Residue replacements in an antibody Fv against a Deinococcus DZANK-type domain-containing protein

The antibody Fv covers a surface of loops on a DZANK-type domain-containing protein from Deinococcus, where cysteines and prolines lie among aromatic and charged side chains. All structures and binding effects here are calculated, and only experiments could confirm them.

Target: MEHRTEEPVYRTPLRYRLCPKCARAVPISSPEHYCINDGSWLLEACPLCSAPIFSPYACYCASCGEALRAPDRQEDAMNSG

Starting design: VH: QVQLVQSGAEVKKPGSSVKVSCKASGGTLSLSNVSWVRQAPGQGLEWMGWIYVGESETNYAQKFQGRVIITADESSNTAYMELNSLKSEDTAVYYCAKPMKVIKIIGGRKVTTYESIWGQGTMVTVSS VL: DIVLTQTPLSLPVSLGDQASISCRSSQSPLESYLSTYVHWYLQKPGQSPKLLIYKTSNRASGVPDRFSGSGSGTDFTLKISRVEAEDLGVYFCSQYNEDQQRTFGAGTKLELK

Predicted structure:
């Protein structure tokens, strides 16, 4: 096992806090609990099922599909073609 | 349709362990946040913990920390809850549960809502 | 950590009555976005619990519109505009804390007078 001053050989997935209004995401280790862009409370996990967030780009909970932030359009919007 | 089917009832002696299984059908447990909840006879619901399947991240209620182990096997699409050092007060029905997204068509539009999927429950009786 | 206090613990009704169930959270300052919401479950006799209301006010799949949820801060309410026989059972509120730990209230038994 290679040893530097920090992490072990294996990788744990990073967890994130997401702004529900804009595209901002910060690592869970960040001291930021409110979005610096709009003051929104950052979302640290799915508000429906509490699943952690493993992507800074997530718009939907990977576990239950609950919307975490608004995409440019709704996931369920009708495709006009 | 996703269903959660749990292992059968068990009778255990104090000091022993139990491992309850929760098998999913009609859908995958991968990337699911699976919770375990118990209910002693005539009592309310008590959350024990959850596992985020795939990342194997777990979260246990403080009351059960050190006695409960929640795991999952993606290849068998099954989650497990093991409770060690059983006491008579652990006599309860044990449930697994997960939320699920439901899409409906109302007035020609898609409407997203949710439901919870619960196993049928597993009675664990701890007696001498 | 969080204690959810439900009132009343027993609610006797006649069919057609309005019903109101309260859930109060012991968490004084909100520490997490998740703690801003309460979720409601119904357990009918002999059945597993079933999600009724999620995120305080949103009806789960298959839940009739006579059920409504409301509240904010530490005070949350479930209302049934006209009780039907299929609504009888035990209602539980639930909340996640800042560490994603879940708590259930003790339950409110909705039963016929």
């Amino acid at each position: 096992m290679e040893h530097r001053t920090e992490e072990p050989v294996y990788r744990t997935p990073l967890r994130y806090r997401l702004c529900p209004k804009c595209a901002r995401a910060v690592p869970i280790s960040s001291p930021e609990h409110y979005c610096i862009n709009d003051g929104s409370w950052l979302l640290e996990a799915c508000p429906l099922c509490s699943a952690p967030i493993f992507s800074p780009y997530a718009c939907y909970c990977a576990s239950c599909g609950e919307a975490l932030r608004a995409p440019d359009r709704q996931e369920d919007a009708m495709n006009s073609g | 349709q996703v269903q959660l089917v749990q292992s059968g009832a068990e009778v255990k002696k104090p000091g022993s362990s139990v491992k309850v299984s929760c098998k999913a059908s009609g859908g995958t447990l991968s990337l699911s946040n699976v919770s375990w909840v118990r209910q002693a006879p005539g009592q309310g619901l008590e959350w024990m913990g959850w596992i985020y399947v795939g990342e194997s991240e777990t979260n246990y209620a403080q009351k059960f920390q050190g006695r409960v182990i929640i795991t999952a096997d993606e290849s068998s699409n099954t989650a497990y809850m093991e409770l060690n050092s059983l006491k008579s007060e652990d006599t309860a029905v044990y449930y697994c549960a997960k939320p699920m997204k439901v899409i409906k068509i109302i007035g020609g539009r898609k409407v997203t809502t949710y439901e919870s999927i619960w196993g049928q429950g597993t009675m664990v009786t701890v007696s001498s | 950590d969080i204690v959810l206090t439900q009132t009343p613990l027993s609610l006797p009704v006649s069919l057609g009555d309005q019903a109101s169930i309260s859930c109060r959270s012991s968490q004084s300052p909100l520490e997490s976005y998740l703690s801003t919401y309460v979720h409601w479950y119904l357990q009918k006799p002999g059945q597993s619990p079933k999600l009724l209301i999620y995120k305080t006010s949103n009806r789960a799949s298959g839940v009739p519109d006579r059920f409504s949820g409301s509240g904010s801060g530490t005070d949350f309410t479930l209302k049934i505009s006209r009780v039907e026989a299929e609504d009888l059972g035990v209602y539980f509120c639930s909340q996640y804390n800042e560490d994603q730990q879940r708590t259930f209230g003790a339950g409110t038994k909705l039963e016929l007078k």

H: and L: mark the antibody's heavy and light chains, each numbered sequentially; unprefixed residues are the target's. Each mutant is built on, and compared with, the best design so far.

H:N33Y + L:Q100H is predicted to be severely damaging. In CDR-H1, H:N33 hydrogen-bonds to S50 and the C49 backbone, while L:Q100 in CDR-L3 bonds to R15. Rings may fit these sites poorly, but the mutant cannot be placed reliably, and neither replacement can be singled out.

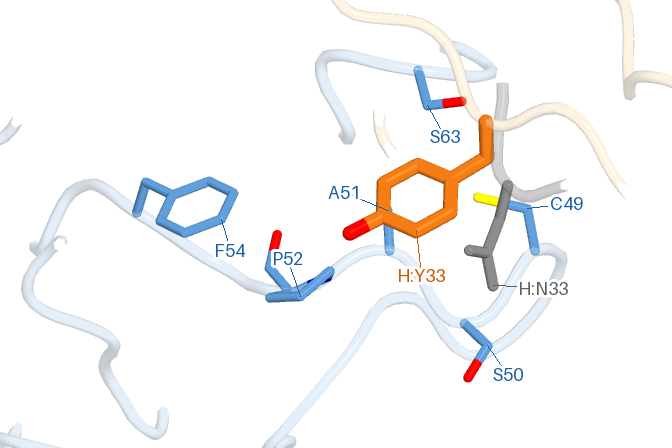
H:N33Y beside C49, S50 and A51, with the old side chain gray, the new one orange and target residues blue. These views use one predicted model apiece and draw its polar contacts as dashes; the discussion ignores those that don't recur across predictions.

H:Y114F + L:H39D lowers predicted affinity. In CDR-H3, phenylalanine still lies against L48, G65 and E66 but lacks tyrosine's hydrogen bonds to E66. That loss may matter, as may the aspartate's charge near nonpolar L48.

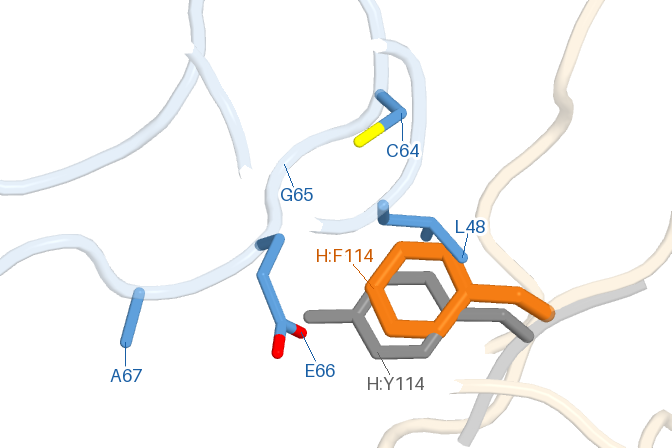
H:Y114F with L48, C64, G65 and E66.

H:Y114L is less likely to bind, by the model. Its contacts are uncertain, but leucine has neither the ring nor the hydroxyl that tyrosine presents to L48 and E66.

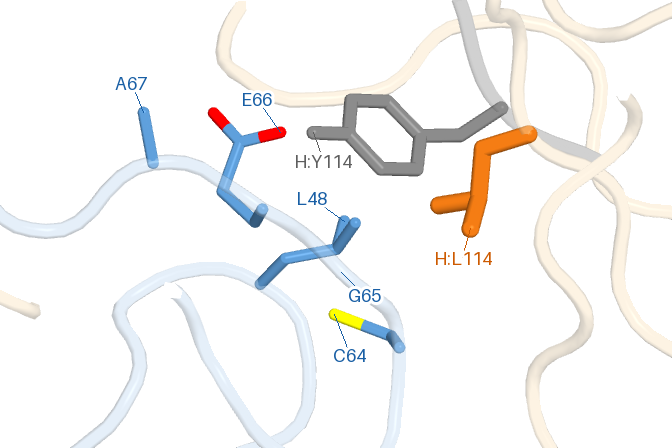
H:Y114L near L48, G65 and E66.

H:Y114H is predicted to be advantageous and becomes the best design so far. Histidine keeps contact with L48 and E66 and trades the hydrogen bonds to E66 for one to the C64 backbone. A compact, polar ring appears to suit this site.

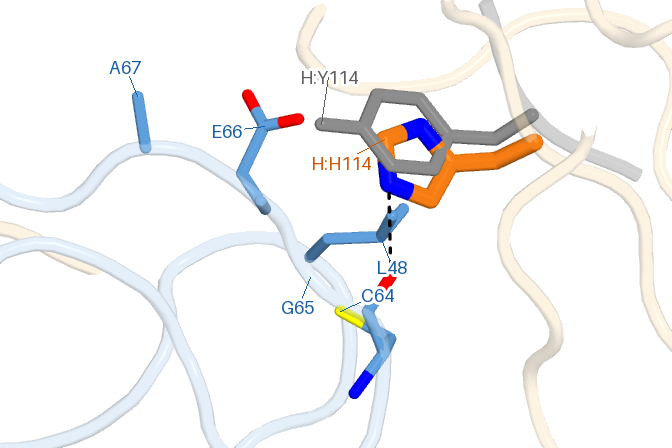
H:Y114H alongside L48, C64 and E66.

H:E57I is predicted to be tolerated, without gain, and is not kept. This CDR-H2 residue loses its salt bridge to R15, stays against F54 and reaches P13, so added nonpolar contact may offset the lost charge pair.

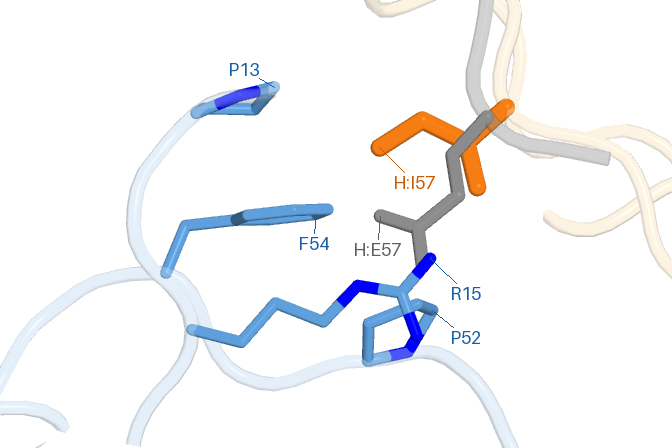
H:E57I with P13, R15 and F54.

With H:N33L + L:Y33R, predicted affinity is higher, and both are carried forward. Leucine gives up the hydrogen bond to C49 but preserves contact with A51 and the bond from its own backbone to S63. In CDR-L1, arginine leaves P47, remains against W41 and L43, and adds a hydrogen bond to the W41 backbone. Its long stem and polar tip suit this double role, although either replacement could supply the gain.

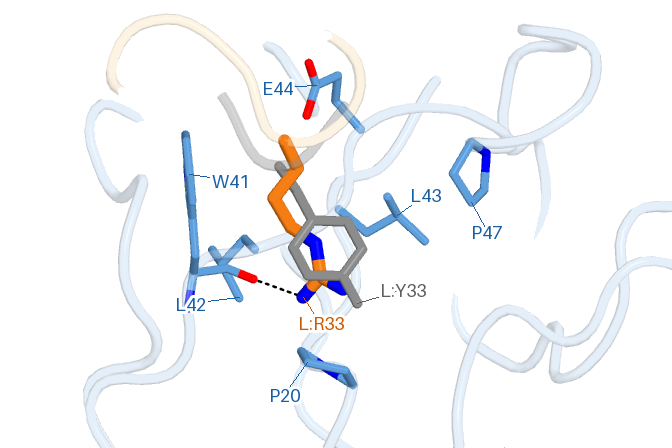
L:Y33R beside P20, W41, L43 and P47.

L:Y96R makes binding far less likely, by the model. The CDR-L3 tyrosine rests on L48, C49 and S50 and hydrogen-bonds to the backbone of the first two, whereas arginine only skims the loop. Hydrogen bonds appear at L:H39 and L:Q100 but vanish at H:W50 and L:R33. The ring probably helps seat this central loop.

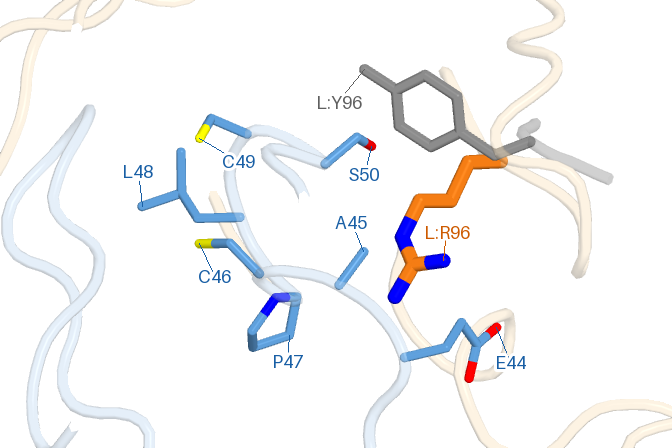
L:Y96R against the target loop from E44 to S50.

H:E55Y + H:P99A raises predicted affinity, giving a new best design so far. The CDR-H2 tyrosine covers P13 as well as F54, a nonpolar patch plausibly better matched by a ring than by glutamate. In CDR-H3, alanine loosens proline's contact with C49 and C64, while H:K101 gains a backbone-to-backbone hydrogen bond with C64 and H:H114 gains one to the E66 backbone. Removing proline may let the loop settle, but the two contributions cannot be separated.

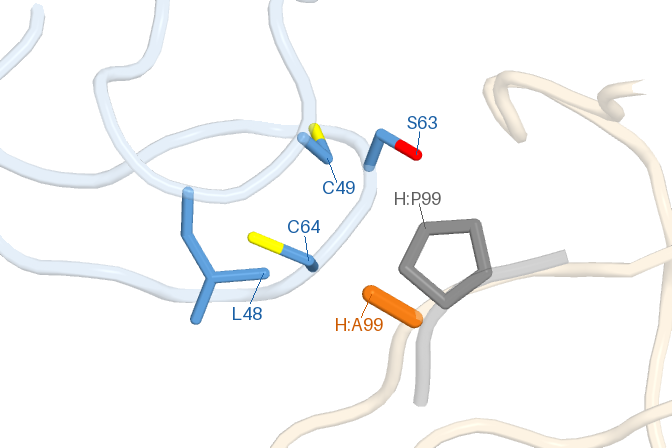
H:P99A near C49, S63 and C64.

L:S32R + L:Y96M is predicted to be damaging. Arginine fits closer to W41 than serine does, but neighboring L:R33 loses P20, L43 and its bond to W41. Methionine touches P47, L48 and S50 without tyrosine's hydrogen bond to the L48 backbone, which L:R102 now engages. Either disturbance could be responsible.

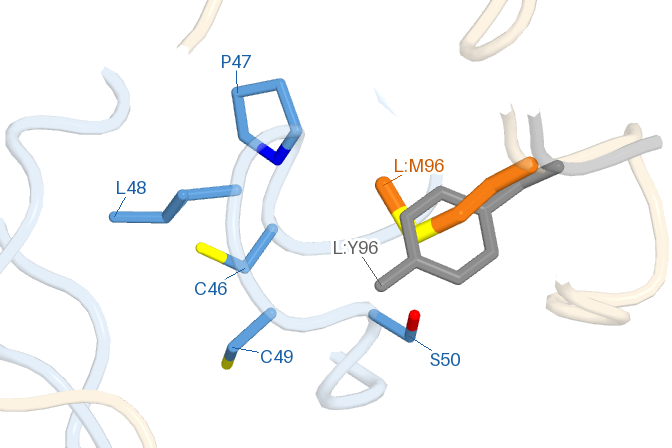
L:Y96M with P47, L48, C49 and S50.

H:A99V + H:T113V leaves predicted affinity about level and is not adopted. Valine at H:99 makes firmer contact with L48, C49 and C64, to no evident benefit, and H:113 has no lasting target contact in either form.

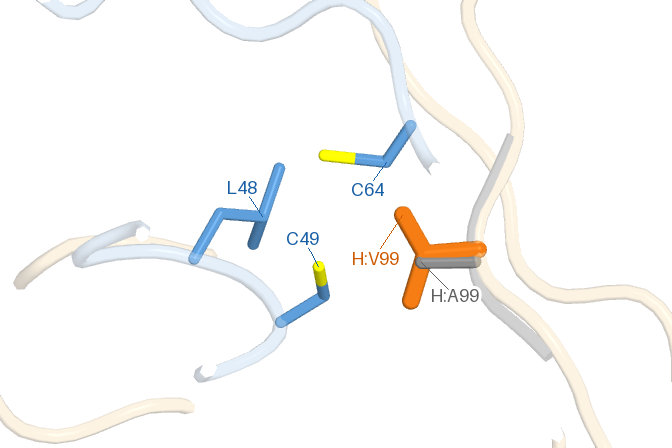
H:A99V beside L48, C49 and C64.

For L:L34Y + L:Y37F, predicted affinity is lower. Both CDR-L1 positions keep P47, but the new tyrosine exchanges leucine's close fit over A45, C46 and S50 for hydrogen bonds to the E44 and A45 backbone. L:T36 loses W41, and L:R33 shifts its hydrogen bond from W41 to L42 and approaches the like-charged R17. This rearrangement may cost more than the new bonds return.

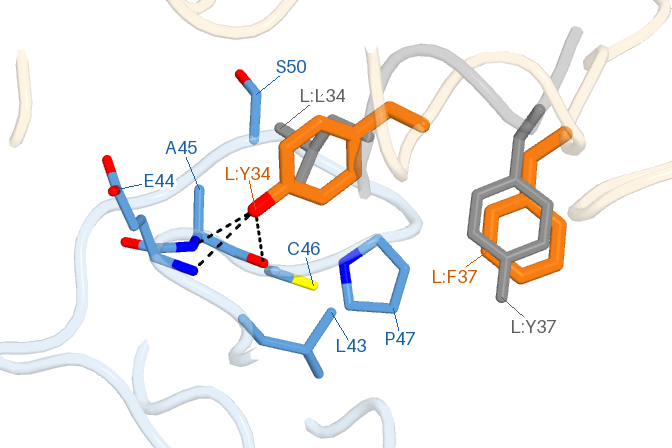
L:L34Y + L:Y37F with E44, A45, C46, P47 and S50.

H:E57Y + L:L30V is about as likely to bind as the best design so far, by the model, and is set aside. Tyrosine replaces the R15 salt bridge with contact across T12, R15, P52 and F54, perhaps another even trade. Valine, like leucine, only grazes W41, while L:R33 and L:L34 gain hydrogen bonds to E44.

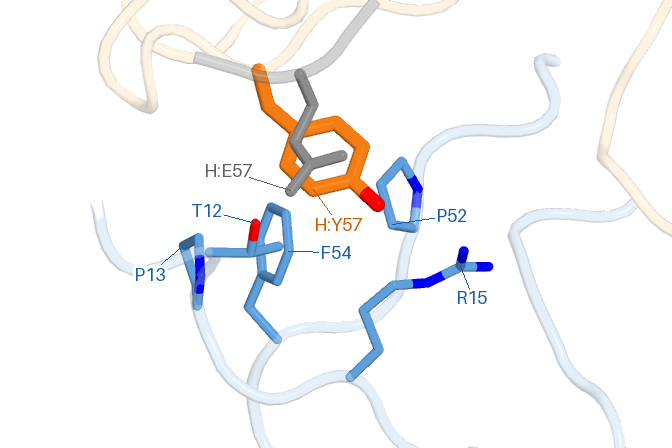
H:E57Y among T12, R15, P52 and F54.

H:Y55W is predicted to be tolerated but no better, so tyrosine stays. Both rings cover P13 and F54, suggesting that the smaller one suffices.

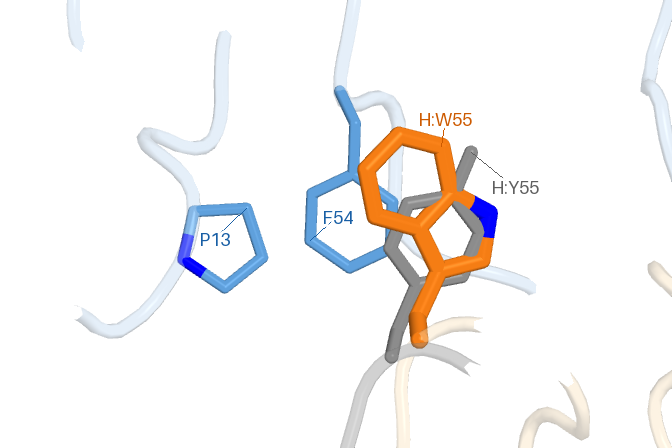
H:Y55W alongside P13 and F54.

H:W50Y + L:R59S has little effect on predicted affinity and is not retained. Tyrosine in CDR-H2 loses tryptophan's hydrogen bond to S50 and most of its contact with P52, while neither residue at L:59 engages the target steadily. The contacts do not explain why this costs so little.

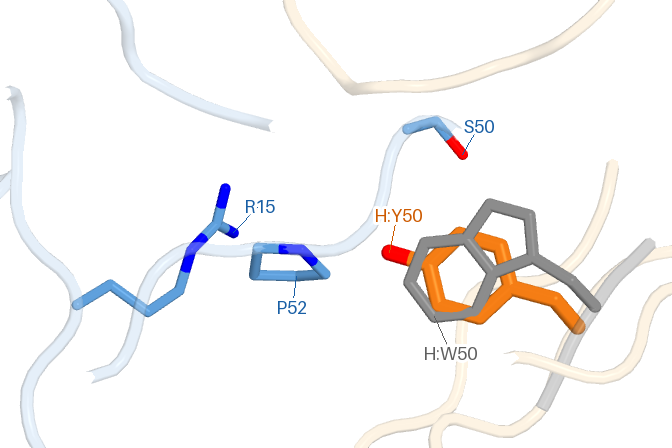
H:W50Y near S50 and P52.

H:L33K + H:H114L is predicted to be strongly damaging. Lysine adds hydrogen bonds to S50 and the C49 backbone, but leucine touches only L48, forfeiting histidine's bonds to C64 and E66. H:W50 also loses its bond to S50, and H:Y52 its contact with S63. The result agrees with the earlier leucine at H:114, though confining lysine's charge may contribute.

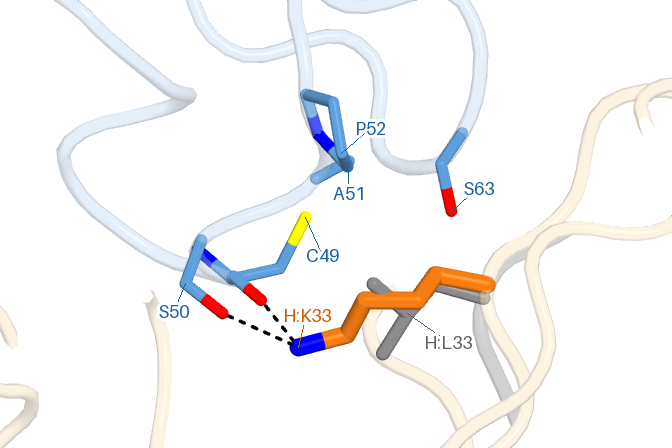
H:L33K with C49, S50, A51 and S63.

The best design overall carries H:N33L + H:E55Y + H:P99A + H:Y114H + L:Y33R. Its predicted affinity is far higher than that of the starting design, and its interface is modelled with confidence.

Final design: VH: QVQLVQSGAEVKKPGSSVKVSCKASGGTLSLSLVSWVRQAPGQGLEWMGWIYVGYSETNYAQKFQGRVIITADESSNTAYMELNSLKSEDTAVYYCAKAMKVIKIIGGRKVTTHESIWGQGTMVTVSS VL: DIVLTQTPLSLPVSLGDQASISCRSSQSPLESRLSTYVHWYLQKPGQSPKLLIYKTSNRASGVPDRFSGSGSGTDFTLKISRVEAEDLGVYFCSQYNEDQQRTFGAGTKLELK

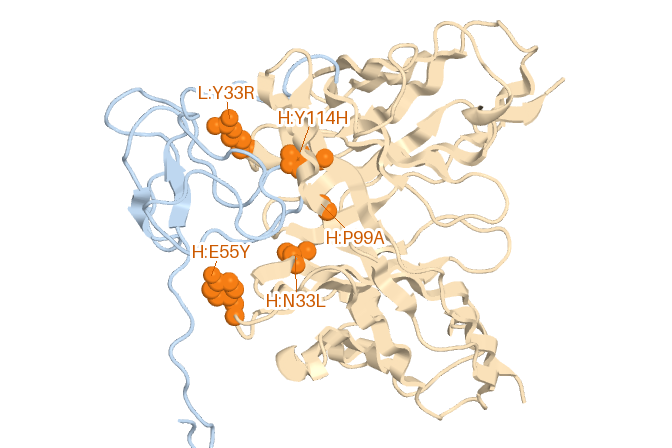
The final complex, with the target pale blue, the antibody pale orange and the replaced side chains as orange spheres.

The predictions favor a binder that lies closely against this target's loops while hydrogen-bonding to their backbone. The clearest preferences are tyrosine at L:96, over L48 to S50, and a polar ring at H:114, best of all histidine, beside C64 and E66. Paired replacements support, less directly, leucine at H:33 against A51 with arginine at L:33 along W41, and an aromatic ring at H:55 over P13 and F54 with alanine at H:99, where valine also appears acceptable. H:57 accommodates either a salt bridge or nonpolar contact, and H:50 either tryptophan or tyrosine.

The predictions disfavor arginine at L:96 and leucine at H:114. They also weigh against the tested pairs that put tyrosine or lysine at H:33, phenylalanine at H:114, methionine at L:96, or tyrosine in place of leucine at L:34. Extra hydrogen bonds appear to be of little help when they come at the expense of the existing fit around the target's cysteine loops.